# Designing a nanobody against FliT

The target is the flagellar protein FliT from Larsenimonas.

Target sequence: MNANVTPRACYQALHKTTEALLSAAREGRFEELTERQQAYQRAFDRVAAIDTALGEADKQFEGKDELIRDVLAMNSELTRLIKEARTSLDKDTAGQQRTDKARLAYLSQSS

Starting nanobody (both chains numbered sequentially): DVQLVESGGGLVQPGGSLRLSCAASESFIRGNNMAWYRQGPGEQRELVAVIIISGEALYADSVKGRFTISRDNAKNMVYLLMSNLRPEDTAVYYCNRSRRDPWGQGTQVTVSS

This is the structural model for those sequences.
């Protein structure tokens, strides 16, 4: 699907996909994480492309700084959840390992 | 070393079609997002379309539904297929990977009856 080159739309999509990814991670909805990571990555790639393609004046919009701060805060929380998942893997139980393995497999795909 | 070479422009009637081509070195095109820009008479250069490494395309509202950006990584080419051309599309068209990189000479598109 073709997206608009409008910076506001691209950044709003990044915010929304970041929220959805974090929500799934917090609630342990591991079956959704791959799809939501892909949506996040597509939105991030769009933002990166627009940031490179437009001049400084053309990529500014009201509320951009607050939106970026929100995304960074959500990413920090996601990073914390990844660290917790890795610490949990130090517990050596078979059932816990299967759940943590699925969780880790997803989280290890994140850069 | 190798500069961007835009081609495929020309004179066309309203409603017509053209395909623009952008050739550059492998390292300039492969692995990078690529974009088409245009500059009309007395206007500032404006972004028309972007193609992302993934293959996804982004378009300015003024050209959405009429233009298609694509790439051929094997040939190190980026294309802009322009359909249903209007006099307002008259411009010099440029491709680039970044607004900060040096520009090629561009290719002139003139839409006139």
């Amino acid at each position: 699907m073709n997206a608009n080159v409008t910076p506001r739309a691209c950044y709003q999509a990044l915010h929304k996909t970041t929220e959805a990814l974090l929500s799934a991670a917090r609630e342990g909805r591991f079956e959704e994480l791959t799809e939501r990571q892909q949506a996040y990555q597509r939105a991030f790639d769009r933002v990166a492309a627009i940031d490179t393609a437009l001049g400084e004046a053309d990529k500014q919009f009201e509320g951009k700084d607050e939106l970026i701060r929100d995304v960074l805060a959500m990413n920090s929380e996601l990073t914390r959840l990844i660290k917790e998942a890795r610490t949990s893997l130090d517990k050596d139980t078979a059932g816990q390992q299967r759940t943590d393995k699925a969780r880790l497999a997803y989280l290890s795909q994140s850069s | 070393d190798v500069q961007l070479v835009e081609s495929g422009g020309g004179l066309v009637q309203p409603g017509g079609s053209l395909r623009l081509s952008c050739a550059a070195s492998e390292s300039f095109i492969r692995g990078n997002n690529m974009a088409w820009y245009r500059q009309g008479p007395g206007e500032q250069r404006e972004l028309v379309a972007v193609i992302i490494i993934s293959g996804e395309a982004l378009y300015a509202d003024s050209v959405k539904g009429r233009f298609t950006i694509s790439r051929d990584n094997a040939k190190n080419m980026v294309y802009l297929l322009m359909s249903n051309l209007r006099p307002e599309d008259t411009a010099v068209y440029y491709c680039n990977r970044s607004r900060r990189d040096p520009w090629g000479q561009g290719t002139q598109v003139t839409v006139s009856s």

All structures here are computed, and every binding outcome is a prediction drawn from them, not a measurement.

## The CDR3 contact

Q: Do the binder changes S98P and R99H make predicted binding tighter, looser or the same?

A: Looser, with no reliable pose. In the starting design, our first reference, CDR3's S98 grazes target T52 and R99 rests against target L54. Proline may constrain the loop awkwardly, but either change could be responsible.

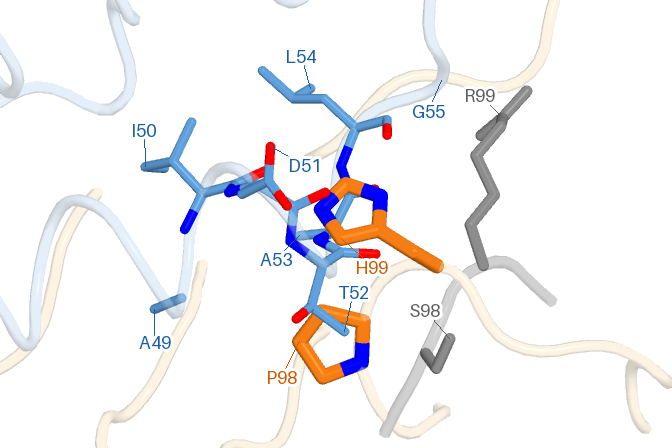
S98P and R99H overlaid on the reference pose near target T52 and L54, with old side chains gray, new ones orange and target residues blue. The close-ups each come from a single predicted structure, whose polar contacts are dashed; a bond that most other predictions lack is treated as absent in the text.

Q: S98Q with R99I would impair recognition of the target. True?

A: True; predicted recognition falls sharply, and the model cannot place the binder. Branched isoleucine may fit target L54 less well than flexible arginine, though glutamine's part is unknown.

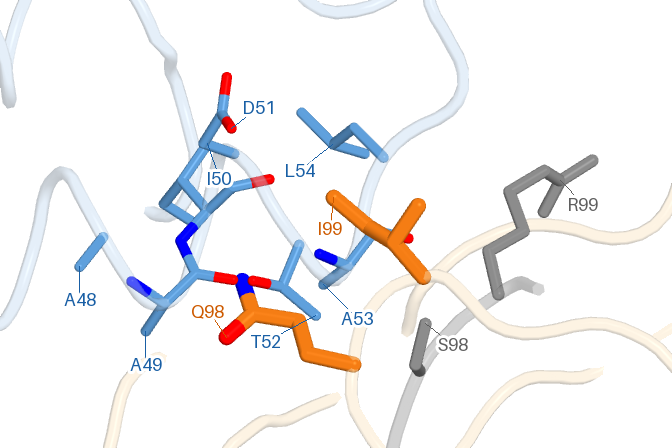
S98Q and R99I overlaid on the reference pose near target T52 and L54.

Q: Y59F with R99H: keep, cut or indifferent?

A: Keep; predicted binding improves, making this the reference. H99 retains the contact with target L54, adds packing on G55 and forms a backbone hydrogen bond with T52. Binder R100 also no longer sits near the like-charged target K59. In CDR2, F59 still touches target N2, though Y59's backbone bonds to target A3 and V5 are absent here. The new contacts suggest that H99 helps, but neither change is tested alone.

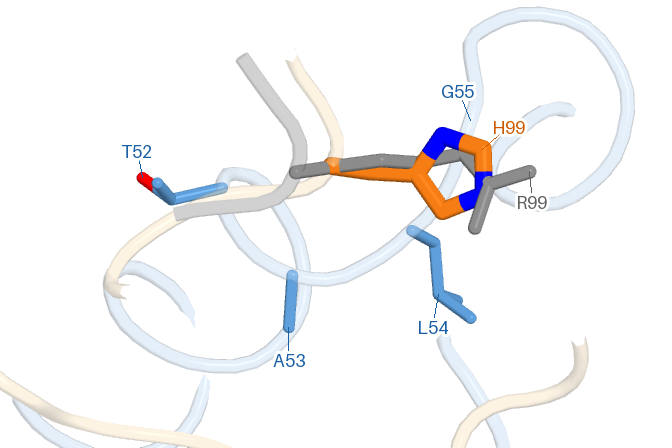
R99H beside target T52, A53, L54 and G55.

## CDR2 and its neighbours

Q: What is the predicted verdict on N33L with L58V: tighter, looser or the same?

A: Much looser, without a dependable pose. In the reference, CDR1's N33 lies against target A49, while CDR2's L58 bridges target A3, near the N-terminus, and the helical R46. Shorter valine may not span that gap.

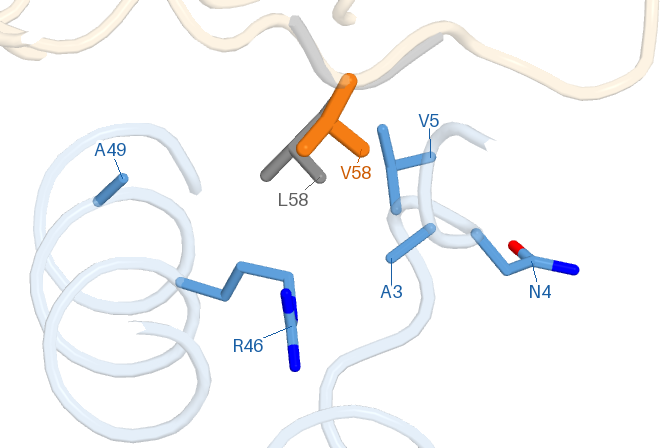
L58V overlaid on the reference pose near target A3, V5 and R46.

Q: L58P with F59T would weaken recognition. True?

A: True; predicted binding drops steeply and no pose is convincing. The pair replaces the side chains touching target A3, R46 and N2, and proline may also distort the CDR2 strand.

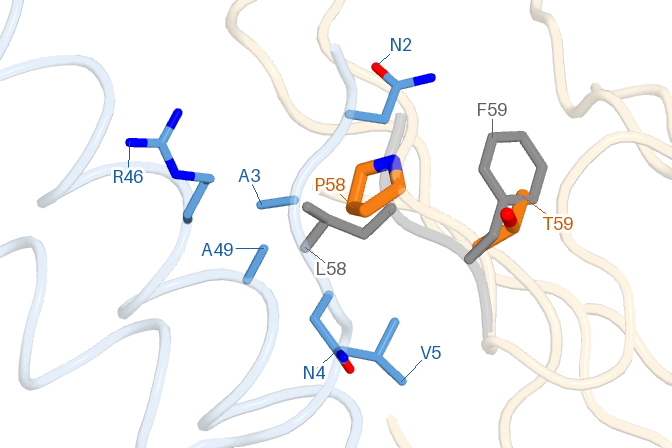
L58P and F59T overlaid on the reference pose near target N2, A3 and R46.

Q: What is your call on V50Y with L58V: keep, cut or indifferent?

A: Cut; predicted binding is far worse and the placement uncertain. Binder V50, in CDR2, only brushes target A49 and A53. Tyrosine could crowd these alanines, although the shortened side chain at 58 might explain the loss by itself.

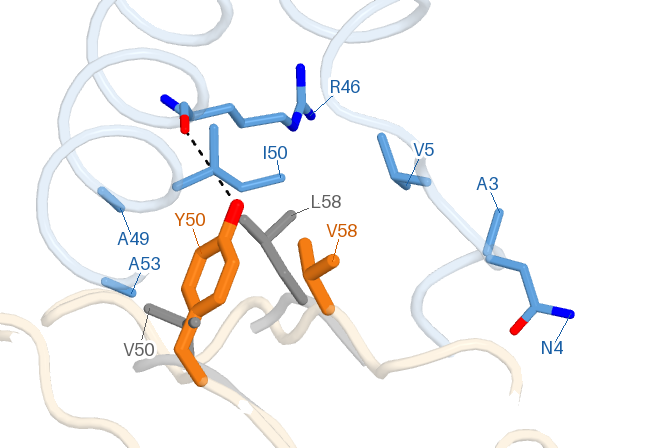
V50Y and L58V near target A3, R46, A49 and A53.

## Across the three loops

Q: With S98R alone, is modelled binding tighter, looser or the same?

A: Tighter, and R98 joins the reference. Arginine brings length and positive charge to CDR3, yet it merely grazes target T52, as serine did. The contacts do not explain the gain.

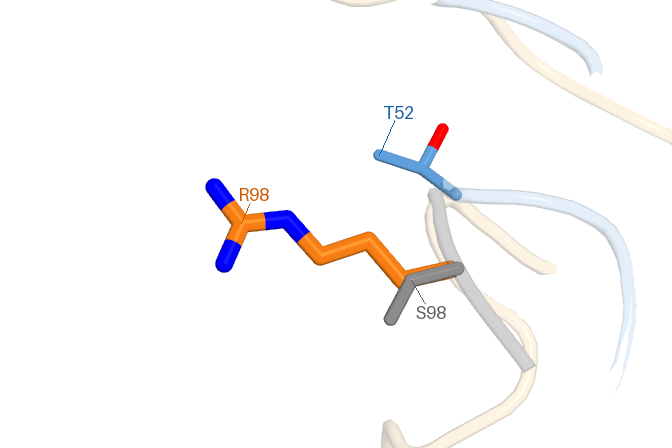
S98R beside target T52.

Q: V50Q with L58V would hinder recognition. True?

A: True; the predicted loss is large and no pose is trustworthy. Glutamine brings a polar group toward target A49 and A53, while valine shortens the side chain that now packs on target A3, R46 and I50. All three pairs containing L58V fare badly, which casts suspicion on it.

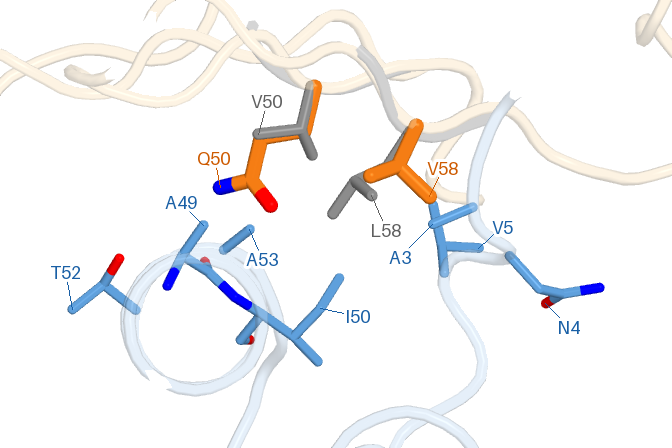
V50Q and L58V overlaid on the reference pose near target A3, A49, I50 and A53.

Q: I29F with H99Y: keep, cut or indifferent?

A: Indifferent; predicted binding is roughly flat, so the reference stays. CDR1 position 29 makes no lasting target contact with either side chain. Y99 reproduces histidine's backbone bond to target T52 and its packing on L54 and G55, suggesting that either ring fits.

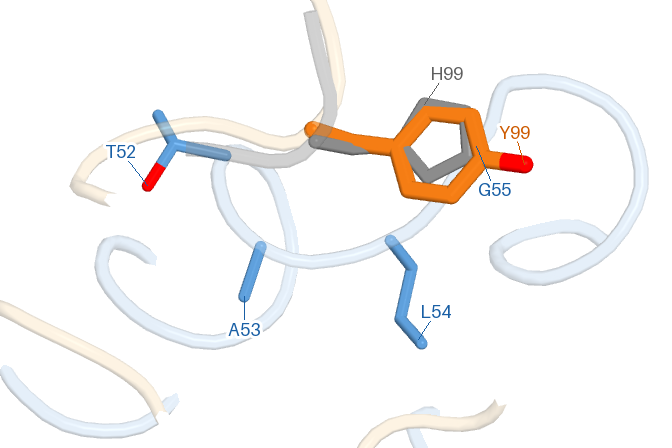
H99Y beside target T52, A53, L54 and G55.

Q: Do F59S and R98N leave predicted binding tighter, looser or the same?

A: Far looser, with the pose unresolved. Reference F59 packs on target N2 and shares a backbone bond with target A3. Serine could keep such a bond but lacks the ring. Losing R98, which helped despite only skimming target T52, may also matter.

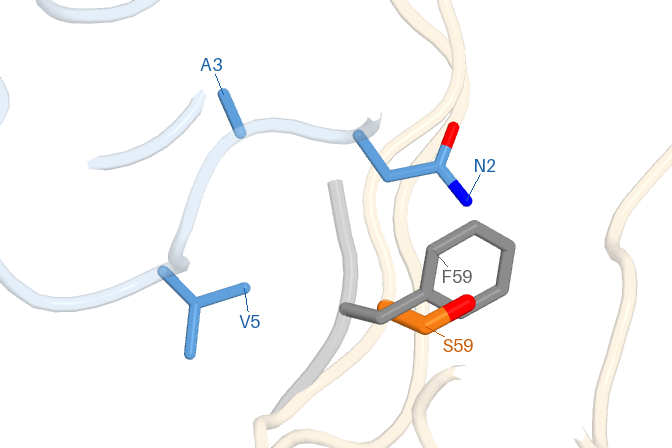
F59S overlaid on the reference pose near target N2, A3 and V5.

Q: L58H alone would impair recognition. True?

A: True; predicted binding suffers greatly, and the binder finds no settled position. This step isolates position 58. Leucine packs against target A3, R46 and I50, a largely nonpolar patch that probably suits a polar imidazole ring poorly.

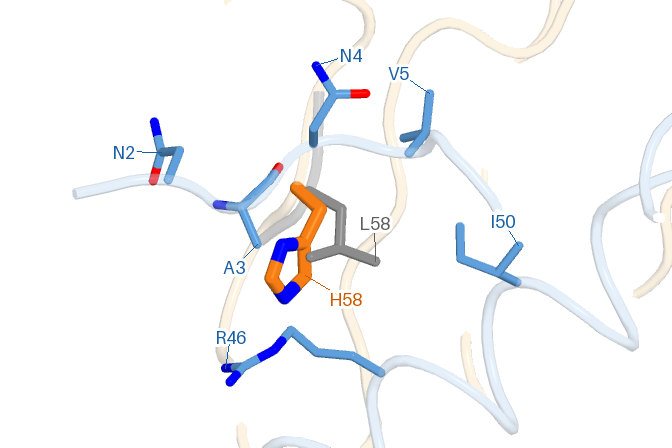
L58H overlaid on the reference pose near target A3, R46 and I50.

Q: Make a call on N33K with R98H: keep, cut or indifferent?

A: Cut; computed binding worsens greatly, with no credible pose. In the reference, N33 just reaches target A49 and R98 just reaches target T52. Such light contacts do not explain so large a loss.

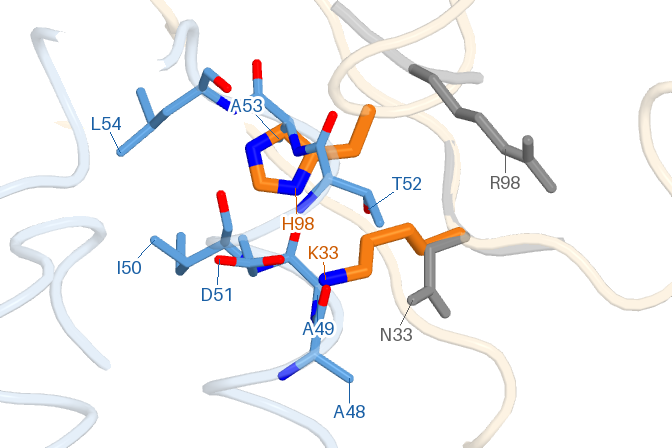
N33K and R98H overlaid on the reference pose near target A49 and T52.

Q: V50N with R98S: tighter, looser or the same in the prediction?

A: Much looser, and the placement is unreliable. R98S undoes an earlier gain near target T52, but serine there previously allowed a pose. That points to V50N, whose amide may find no partner beside target A49 and A53.

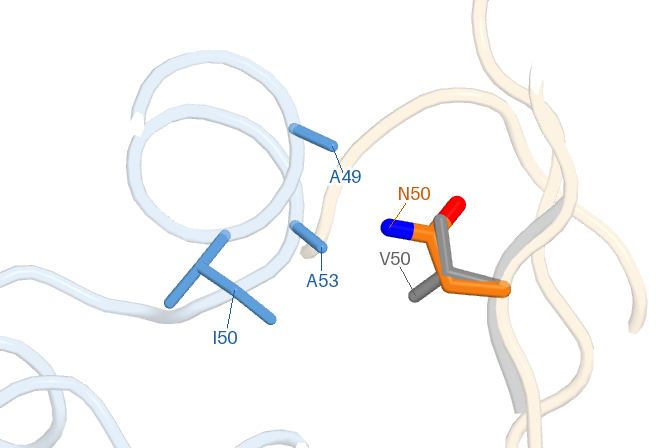
V50N overlaid on the reference pose near target A49, I50 and A53.

Q: L58G with R98H would harm recognition. True?

A: True; predicted recognition deteriorates sharply, leaving no clear pose. Glycine has no side chain to pack on target A3, R46 and I50, a plausible cause, though histidine also replaces the helpful R98.

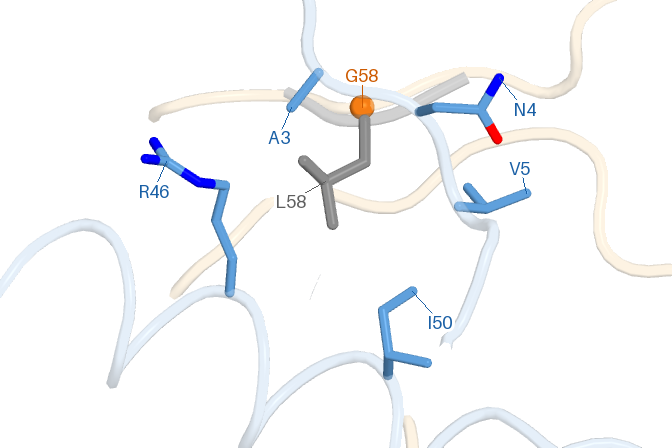
L58G overlaid on the reference pose near target A3, R46 and I50.

## Around the salt bridges

Q: Binder E56D with H99Y: keep, cut or indifferent?

A: Keep; predicted binding improves, and both changes enter the reference. In CDR2, the shorter D56 preserves glutamate's salt bridge to target R46 while giving up its packing there. Y99 holds histidine's contacts with target T52, L54 and G55. Since H99Y made little difference alongside I29F, aspartate may supply the gain, perhaps by forming the bridge with a less flexible side chain.

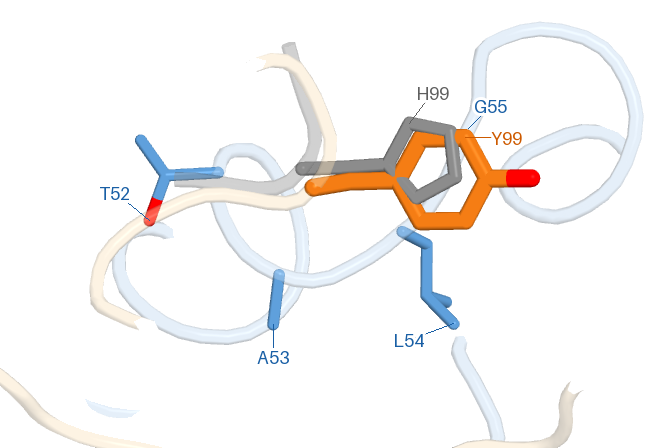
H99Y beside target T52, A53, L54 and G55.

Q: Is modelled binding tighter, looser or the same with L58F and R100N?

A: Looser, so the reference stands. F58 keeps leucine's contacts with target A3, V5, R46 and I50 and adds C10 and A49. Binder N33 and L47 also gain packing, on target A49 and I50 respectively. However, CDR3's N100 loses arginine's salt bridge to target E56 and makes no stable contact. That loss may outweigh the added packing, or the ring may fit less comfortably.

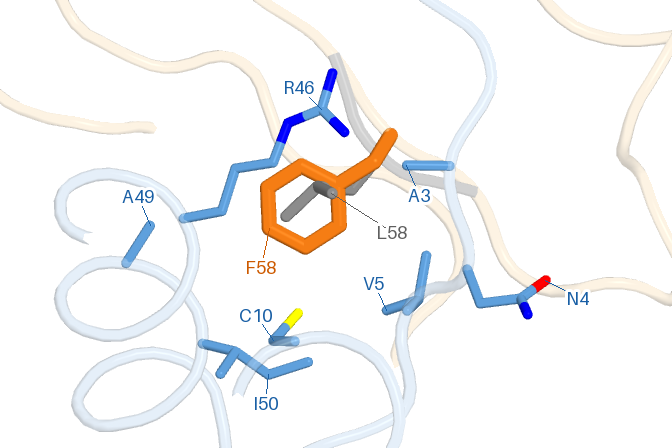
L58F among target A3, V5, C10, R46, A49 and I50.

## What FliT wants from a binder

The best design carries E56D, Y59F, S98R and R99Y relative to the start. It is predicted to bind far better, with a confidently modelled interface.

Final sequence: DVQLVESGGGLVQPGGSLRLSCAASESFIRGNNMAWYRQGPGEQRELVAVIIISGDALFADSVKGRFTISRDNAKNMVYLLMSNLRPEDTAVYYCNRRYRDPWGQGTQVTVSS

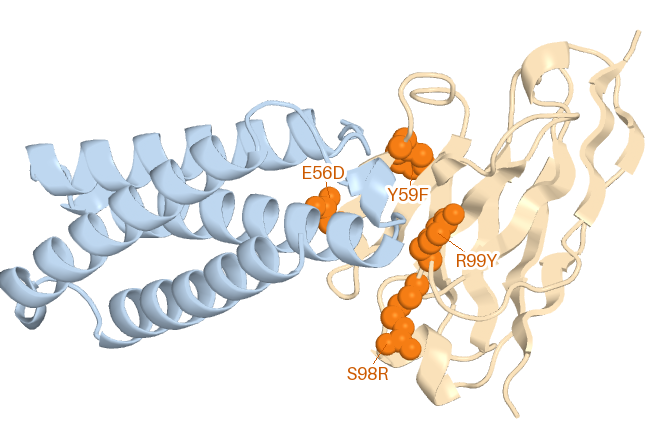
The final complex, with the target pale blue, the binder pale orange and changed side chains as orange spheres.

The predictions favor leucine at binder position 58, packed against target A3, V5, R46 and I50. Beside it, aromatic F59 makes backbone bonds to target A3 and V5 in the final model. A histidine or tyrosine ring at 99 covers target L54 and G55 while its backbone bonds to T52. Arginine is favored at 98, for reasons the contacts leave unclear.

Two salt bridges flank this packing: binder D56 with target R46, and binder R100 with target E56. Binder I52 rests on target R46 and A49. The framework also contributes, with binder Y37 contacting target A53, L47 packing on V5, A53 and L54, and D61 and K64 hydrogen-bonding to N4 and N2 respectively.

The predictions argue most directly against histidine at 58. Paired changes also caution against smaller residues at 58 or 59, bulky or polar ones at 50, replacing N33, and removing the charge at 100.